# A nanobody against an Alteromonadaceae NADH-quinone reductase

The target is an NADH-quinone reductase from Alteromonadaceae, possibly just one domain of it. The site consists mainly of strands, bordered by loops and the N-terminus. The binder is a 116-residue nanobody.

Target sequence: MNKFYFRDIENDPVVINYLEVQSFEMNVYLVLICIGQRSGLVYDNEDKPMRFYSAGQIRELFAHCHVEKSVMKHDTPYDEMIGNPPKASHSVALPFTMALPY

Starting nanobody: EVQLQASGGGLVQAGGSLRLSCAASRSISDAFITGWYRQAPGKQRELVASIFSDDFTNYPDSVKGRFAISRDNAENTVYLQMNSLKPEDTAVYYCNTYFGFGNEFWGQGTQVTVSS

Computed backbone of the complex, before any changes:
């Protein structure tokens, strides 16, 4: 898998074929992207998966890119509420708009 | 740890079809990306097909329209349907899963040979 450093994307009008927002507890998000034949997480300057803190932040930070398809993958707490055995989070990918409110 | 077992390779004539299977030792429904790669002798390994968690699929132009990736989460298996095979498709085919955070797992290869 590829690493996409945000500093390389930040000032380049990149065409992103697929963008997936991965939502975790405590309002933490990761971003997974596909550009051509390369796919992987967006990384920070410390060589770690870049953490985002709102959907709005992601829209703003990627506003210069052309995103062909975008989804949000939500973790649901339902299984955690009905039982004790923690599982890997079950997630559903739903359409996610990259459009800003203006 | 995920163990992947690729199978379904073999010898086929040009224009023929094959279906590769990749069985996982645990659930792959939460994998970020699952895919197939191939490597011919003396060449770099290249992406052949990938499928994402929302079933978005990605193919290089060299196989687009001829190959189709699919996933059966109940069987923990990923398939590669290969149609209209060409001698240029001859390679060892590898399956791969990516769970993020450096968690990437590779299967052993299966040989595909396309004769003219």
């Amino acid at each position: 898998m590829n690493k996409f450093y945000f500093r390389d994307i930040e000032n380049d009008p990149v065409v992103i074929n697929y963008l997936e927002v991965q939502s975790f507890e405590m309002n933490v998000y990761l971003v997974l992207i596909c550009i051509g034949q390369r796919s992987g997480l967006v990384y920070d300057n410390e060589d770690k998966p870049m953490r985002f803190y709102s959907a709005g932040q992601i829209r703003e930070l990627f506003a210069h890119c052309h995103v062909e398809k975008s989804v949000m993958k939500h973790d649901t707490p339902y299984d955690e509420m009905i039982g004790n055995p923690p599982k890997a989070s079950h997630s559903v990918a739903l359409p996610f708009t990259m459009a800003l409110p203006y | 740890e995920v163990q992947l077992q690729a199978s379904g390779g073999g010898l086929v004539q040009a224009g023929g079809s094959l279906r590769l299977s990749c069985a996982a030792s645990r659930s792959i429904s939460d994998a970020f990306i699952t895919g197939w790669y191939r490597q011919a002798p003396g060449k770099q390994r290249e992406l052949v097909a990938s499928i994402f968690s929302d079933d978005f699929t990605n193919y290089p132009d060299s196989v687009k329209g001829r190959f189709a990736i699919s996933r059966d989460n109940a069987e923990n298996t990923v398939y590669l349907q290969m149609n209209s095979l060409k001698p240029e498709d001859t390679a060892v085919y590898y399956c791969n899963t990516y769970f993020g955070f450096g968690n990437e797992f590779w299967g052993q290869g299966t040989q595909v040979t396309v004769s003219s």

All structures and outcomes here are computed, and none has been checked by experiment. Numbering runs sequentially along each chain, not by an antibody scheme. Each step mutates the working design, the best nanobody so far, and is compared with it.

## Across the binding loops

Q: What happens with F56Y and N58L in CDR2, plus F101L in CDR3?

A: The variant is far inferior by the score and has no reliable pose. Originally, binder Phe56 lies against target Tyr18 and Cys34, binder Asn58 hydrogen-bonds to the target's Gly36 backbone, and binder Phe101 covers target Leu30 and Pro49. Leucine cannot make that hydrogen bond, but no single mutation can be blamed.

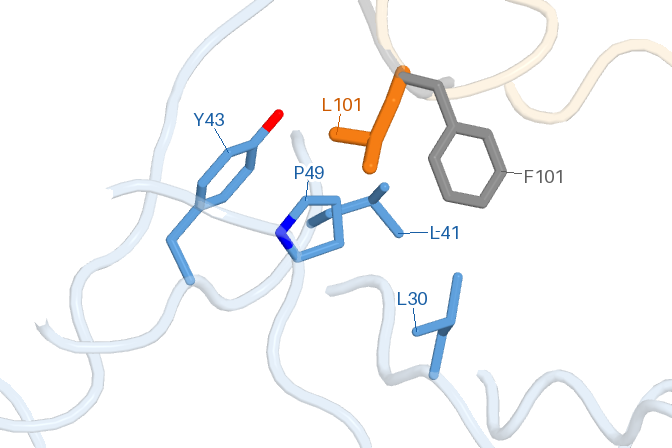
F101L laid onto the earlier pose, with the old side chain gray, the new one orange and target Leu30, Leu41, Tyr43 and Pro49 blue. Here and below, any dashes link polar atoms that lie close in one sampled model; a bond that most other predictions lack is treated as absent in the text.

Q: What about F32L in CDR1, D54E in CDR2 and F101M in CDR3?

A: These are predicted to strengthen binding, and all three enter the working design. Flexible binder Met101 keeps target Pro49 and trades Leu30 for Tyr78 and Met81. Binder Leu32 keeps target Gln22 but loses Leu32 and Leu41. Binder Glu54 touches only target Ala93, giving up Tyr18, Val71 and a salt bridge to Lys69. Methionine's reach may outweigh these losses, though it is not tested alone.

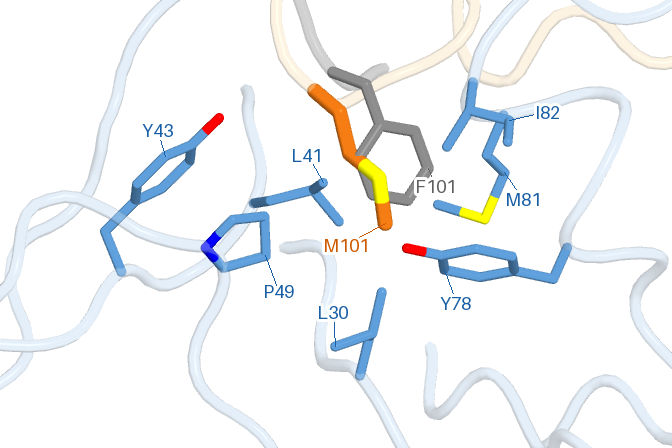
F101M with target Leu30, Pro49, Tyr78 and Met81.

## The CDR2 aromatics and their neighbours

Q: How do L32I, F52D and F56L fare?

A: They are predicted to weaken binding greatly. Binder Phe52 normally covers target Tyr18, Leu32, Cys34 and Ser39, a largely nonpolar patch that probably suits a carboxylate poorly. The nanobody adopts a different pose, where its Asp52 grazes target Lys3 and its Ile32 and Leu56 find no lasting partner.

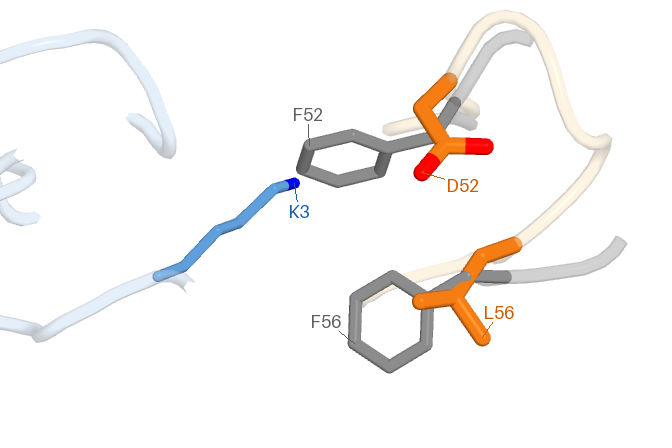
F52D and F56L with target Lys3, the old binder laid onto the new pose.

Q: What follows from R26F in CDR1, with F52L and S53A in CDR2?

A: The result is far inferior by the score, with no dependable pose. Binder Arg26 has no stable contact to lose. Leucine lacks the broad ring of binder Phe52, and alanine removes the hydroxyl through which binder Ser53 hydrogen-bonds to target Glu20 and Lys73. Either CDR2 loss could matter.

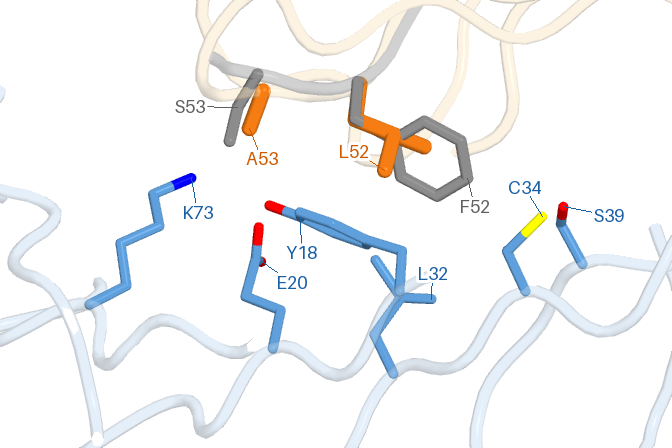
F52L and S53A laid onto the earlier pose, with target Tyr18, Glu20, Leu32 and Lys73.

Q: What is the effect of F56Y with Y98E and F99S in CDR3?

A: Predicted binding weakens sharply, and no pose is convincing. In the working design, binder Phe56 meets target Asn17, Tyr18 and Cys34, while binder Phe99 only brushes target Glu80 and Met81. Binder Tyr98 rests on target Met1, so a charge there may be costly, although the mutations cannot be separated.

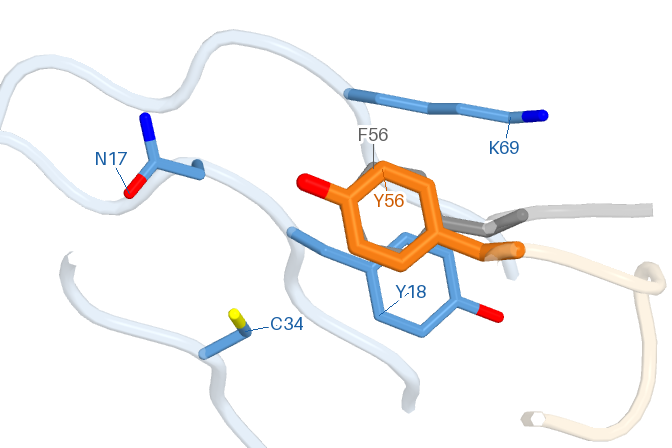
F56Y with target Asn17, Tyr18, Cys34 and Lys69.

Q: And R26V, F52Y and S53R?

A: By the score this set is far inferior, and its placement is uncertain. Tyrosine adds a hydroxyl to the binder ring covering target Leu32 and Cys34. Arginine replaces binder Ser53 with a long cation near target Lys73. Crowding or repulsion is plausible, but no contacts are available to show it.

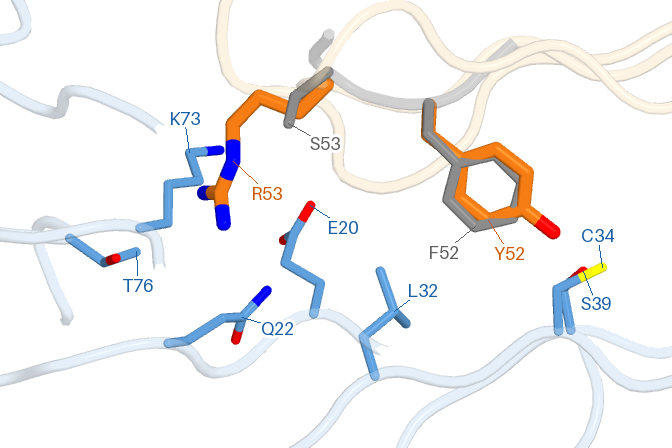
F52Y and S53R laid onto the earlier pose, with target Glu20, Leu32, Cys34 and Lys73.

## The rim of the site

Q: What do D30I, E54I and E104I, one in each CDR, do?

A: They are predicted to weaken binding considerably. Binder Ile30 removes a like-charge pairing with target Glu80 and adds Pro86, and binder Ile54 reaches target Tyr18 and Val71 as well as Ala93. Binder Ile104 still touches target Met1 but loses the hydrogen bond to its backbone. That loss may contribute, but the contacts do not explain so large a drop.

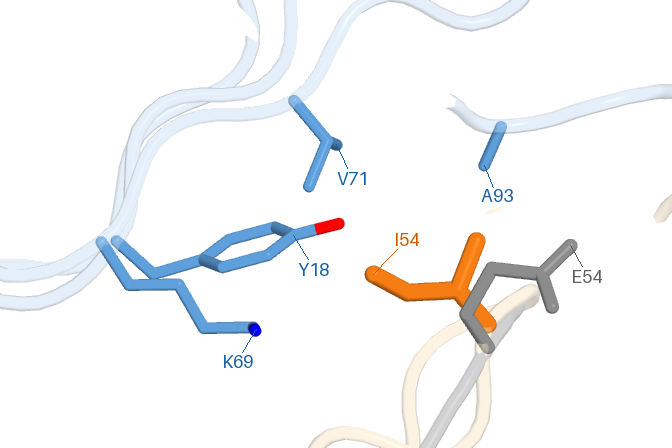
E54I with target Tyr18, Lys69, Val71 and Ala93.

Q: How does the design respond to N58E, F99L and M101I?

A: It becomes far inferior by the score and lacks a trustworthy pose. Glutamate cannot donate a hydrogen bond to the target's Gly36 backbone as binder Asn58 can. Branched isoleucine may not match the reach of binder Met101 across target Pro49, Tyr78 and Met81. Binder Phe99 has little contact to lose.

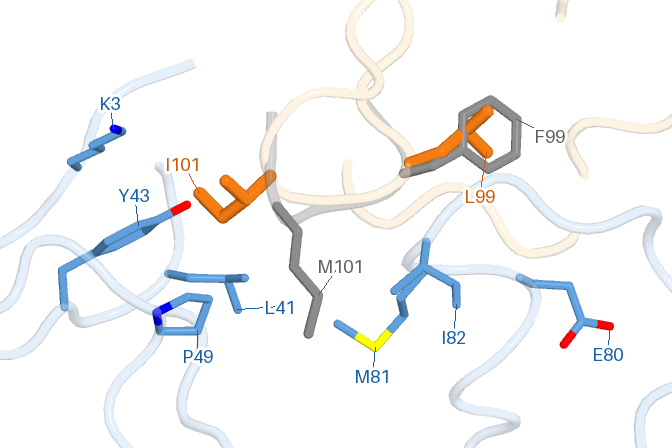
M101I and F99L laid onto the earlier pose, with target Pro49, Glu80 and Met81.

## CDR2 and the target strands

Q: What comes of L32F, E54S and F56Y?

A: This variant is superior by the score and becomes the working design. Binder Phe32 spans target Gln22, Phe24, Leu32 and Leu41, where leucine reached only Gln22. Binder Ser54 leaves target Ala93 and hydrogen-bonds to Tyr18 and Glu20. Binder Tyr56 keeps target Tyr18 and Cys34 and trades Asn17 for Lys69.

Elsewhere, binder Tyr98 gains target Leu41, and binder Asp30 is no longer close to target Glu80. Binder Phe52 loses target Cys34, and binder Met101 loses target Met81. Broader packing and new hydrogen bonds probably share the credit. F56Y also appeared in two losing sets, so its companions evidently matter.

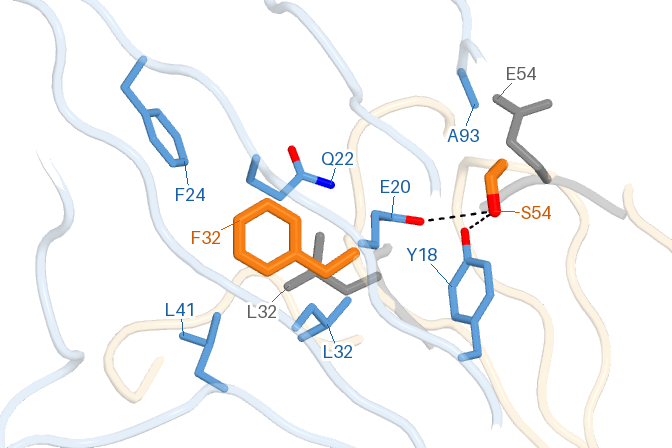
L32F and E54S with target Tyr18, Glu20, Phe24, Leu32 and Leu41.

Q: What happens with Y56D, N58S and Y98F?

A: A large weakening of binding is predicted, with no settled pose. Aspartate removes the binder ring lying on target Tyr18, Cys34 and Lys69, and serine may be too short to reach the target's Gly36 backbone. Y98F keeps a ring for target Met1 and Leu41, making it the mildest change chemically.

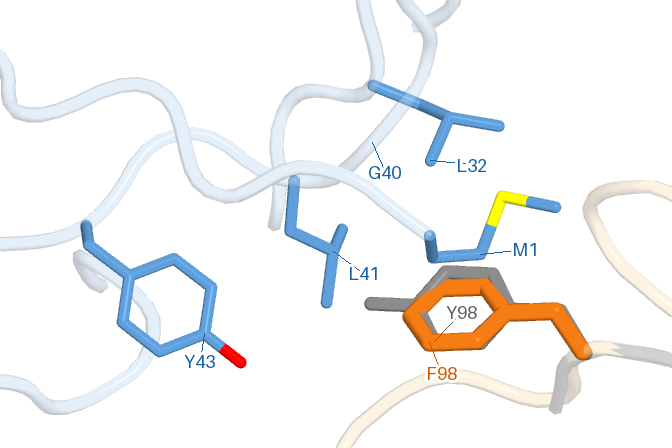
Y98F laid onto the earlier pose, with target Met1, Leu32 and Leu41.

Q: How do I33T in CDR1, Y56F and N58I compare?

A: They are about level by the score, so the working design stays. Binder Thr33 only skims target Met1 and Leu32, where isoleucine packed against both and Ser39. Binder Phe56 trades target Lys69 for Asn17, and binder Ile58 loses the hydrogen bond to target Gly36. The pose shifts, taking binder Phe32 off target Leu32 and Leu41. New hydrogen bonds may compensate: binder Arg26 to the target's Thr76 backbone, and the binder's Ser29 backbone to target Lys73.

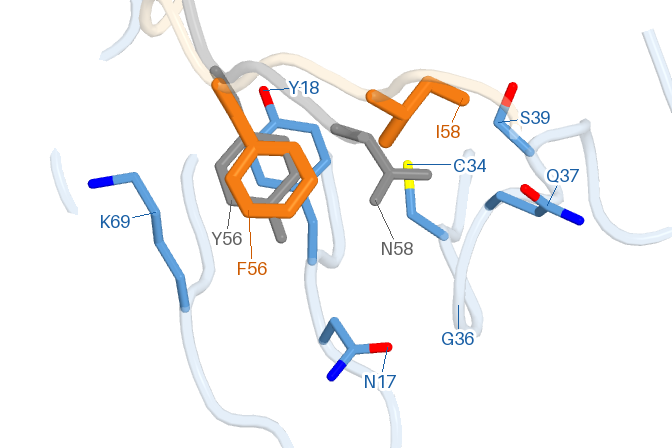
Y56F and N58I with target Asn17, Tyr18, Cys34, Gly36 and Lys69.

Q: What about I33N, S54D and E104K?

A: These are predicted to weaken binding greatly, and the pose changes. Binder Asn33 moves from target Met1, Leu32 and Ser39 to Phe24. Binder Asp54 abandons target Tyr18 and Glu20 for Pro49 and a salt bridge to Arg51. Binder Lys104 leaves target Met1 to pair with Asp75. The new salt bridges apparently cannot replace the original fit.

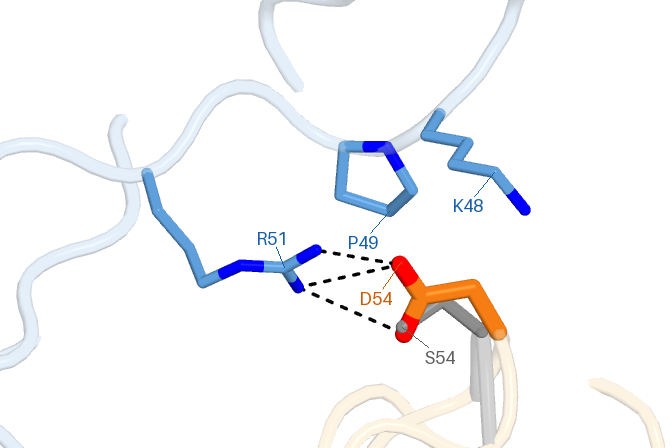
S54D with target Lys48, Pro49 and Arg51, the old binder laid onto the new pose.

Q: What is the effect of S54Y, N58W and G100S?

A: The score marks the variant as far inferior. Binder Tyr54 exchanges its hydrogen bonds to target Tyr18 and Glu20 for packing on Lys69, Val71, Ala93 and Pro95. Binder Trp58 still bonds to the target's Gly36 backbone, while binder Ser100 loses glycine's light touch on target Leu41. The added bulk may cause the accompanying pose shift, in which binder Glu104 loses its hydrogen bond to target Met1.

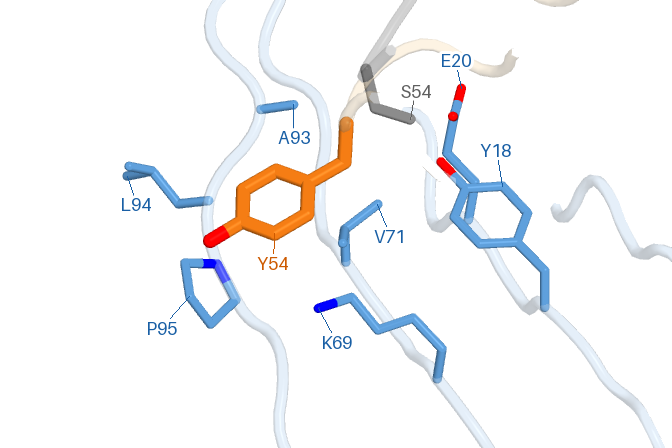
S54Y with target Tyr18, Glu20, Lys69, Val71, Ala93 and Pro95.

Q: How do S53N, S54D and Y98H fare?

A: Predicted binding weakens steeply, and no credible pose emerges. Binder Ser53 touches the target only lightly by this stage. Aspartate would replace the binder hydroxyl bonded to target Glu20 with a like charge, and histidine offers target Met1 and Leu41 a smaller, more polar ring. Both are plausible causes.

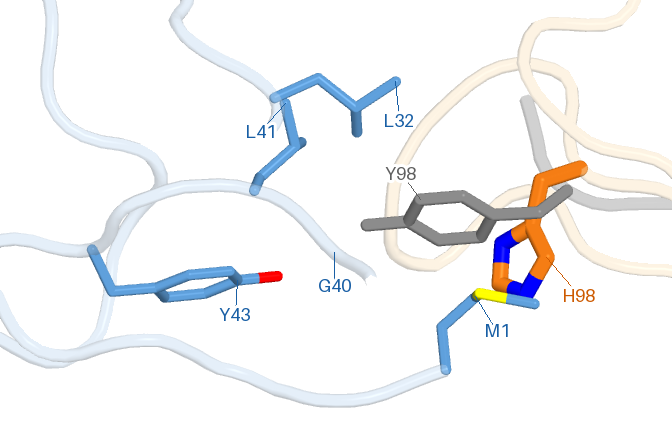
Y98H laid onto the earlier pose, with target Met1, Leu32 and Leu41.

## CDR1, CDR3 and the nonpolar patch

Q: What follows from F32N, Y98K and G100H?

A: The set is inferior by the score. Binder Asn32 hydrogen-bonds to target Gln22 and keeps Leu32, but loses Phe24 and Leu41. Binder Lys98 leaves target Met1 and Leu41 and merely grazes Asn2. Binder His100 meets target Glu80, which the binder's like-charged Asp30 approaches again. Losing two rings from a nonpolar surface probably outweighs the new hydrogen bond.

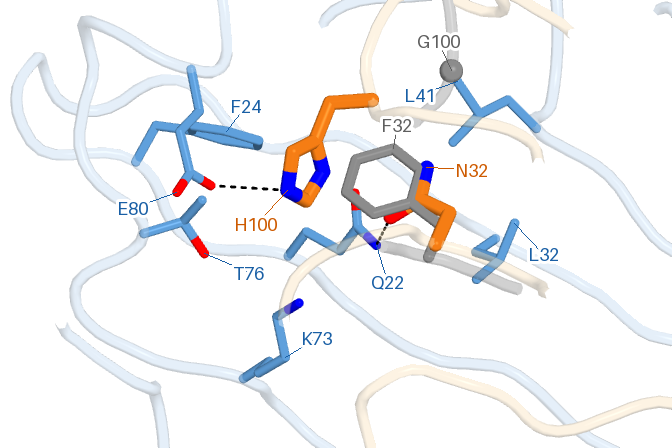
F32N and G100H with target Gln22, Phe24, Leu32, Leu41 and Glu80.

Q: And I33V, N58L and Y98F?

A: Predicted binding is essentially unchanged, and the working design stays. Smaller binder Val33 keeps only target Met1, while binder Phe98 adds target Leu32. Binder Leu58 exchanges target Cys34 and the Gly36 hydrogen bond for Gln37. Binder Asp30 gains a salt bridge to target Lys73, and binder Ser54 loses its bond to target Glu20. Gains and losses seem to balance, so N58L and Y98F can be tolerated in this setting.

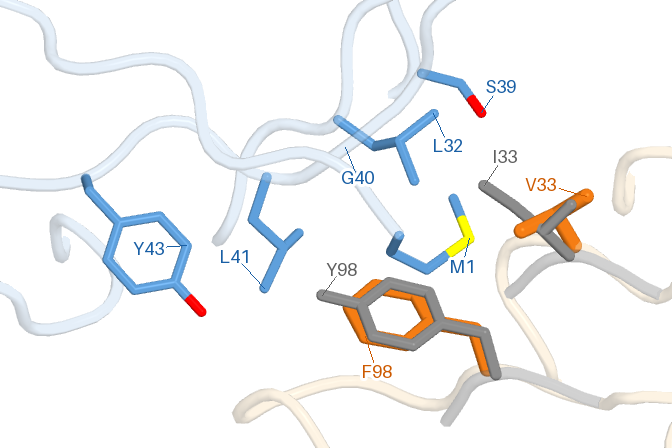
Y98F and I33V with target Met1, Leu32, Ser39 and Leu41.

## The whole interface

The best design comes from step 9 and differs from the start by D54S, F56Y and F101M. It is far superior to the start by the score, and its predicted interface is moderately confident.

Best design: EVQLQASGGGLVQAGGSLRLSCAASRSISDAFITGWYRQAPGKQRELVASIFSSDYTNYPDSVKGRFAISRDNAENTVYLQMNSLKPEDTAVYYCNTYFGMGNEFWGQGTQVTVSS

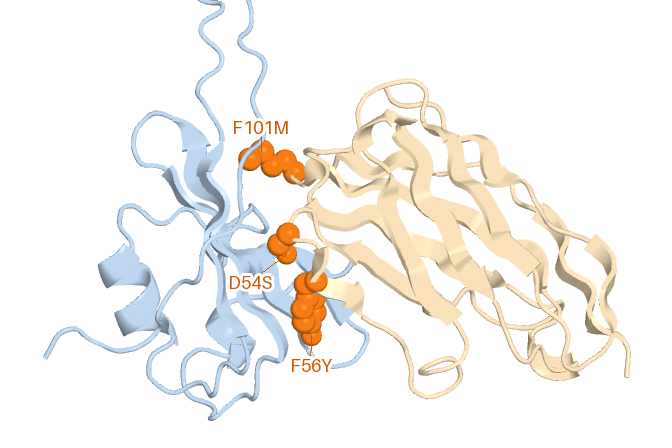
The final complex, with the target pale blue, the binder pale orange and the side chains that differ from the start as orange spheres.

Because mutations always came in groups, the lessons are inferences. The predictions favor an aromatic core on the binder: Phe32 over target Phe24, Leu32 and Leu41, Phe52 on target Tyr18 and Leu32, Tyr or Phe at 56 on target Tyr18 and Cys34, and Tyr or Phe at 98 on target Met1 and Leu41.

Around that core, they favor a small hydroxyl at binder position 54 for target Tyr18 and Glu20, flexible Met101 beside target Pro49, and Glu104 bonded to the target's Met1 backbone. Binder positions 33 and 58 accept some variation, and the framework adds contact with target Gln37.

They disfavor replacing binder Phe52 or Ser53, putting charges in place of the core rings, and placing isoleucine or tyrosine at binder position 54. Every set with such a change is inferior by the score.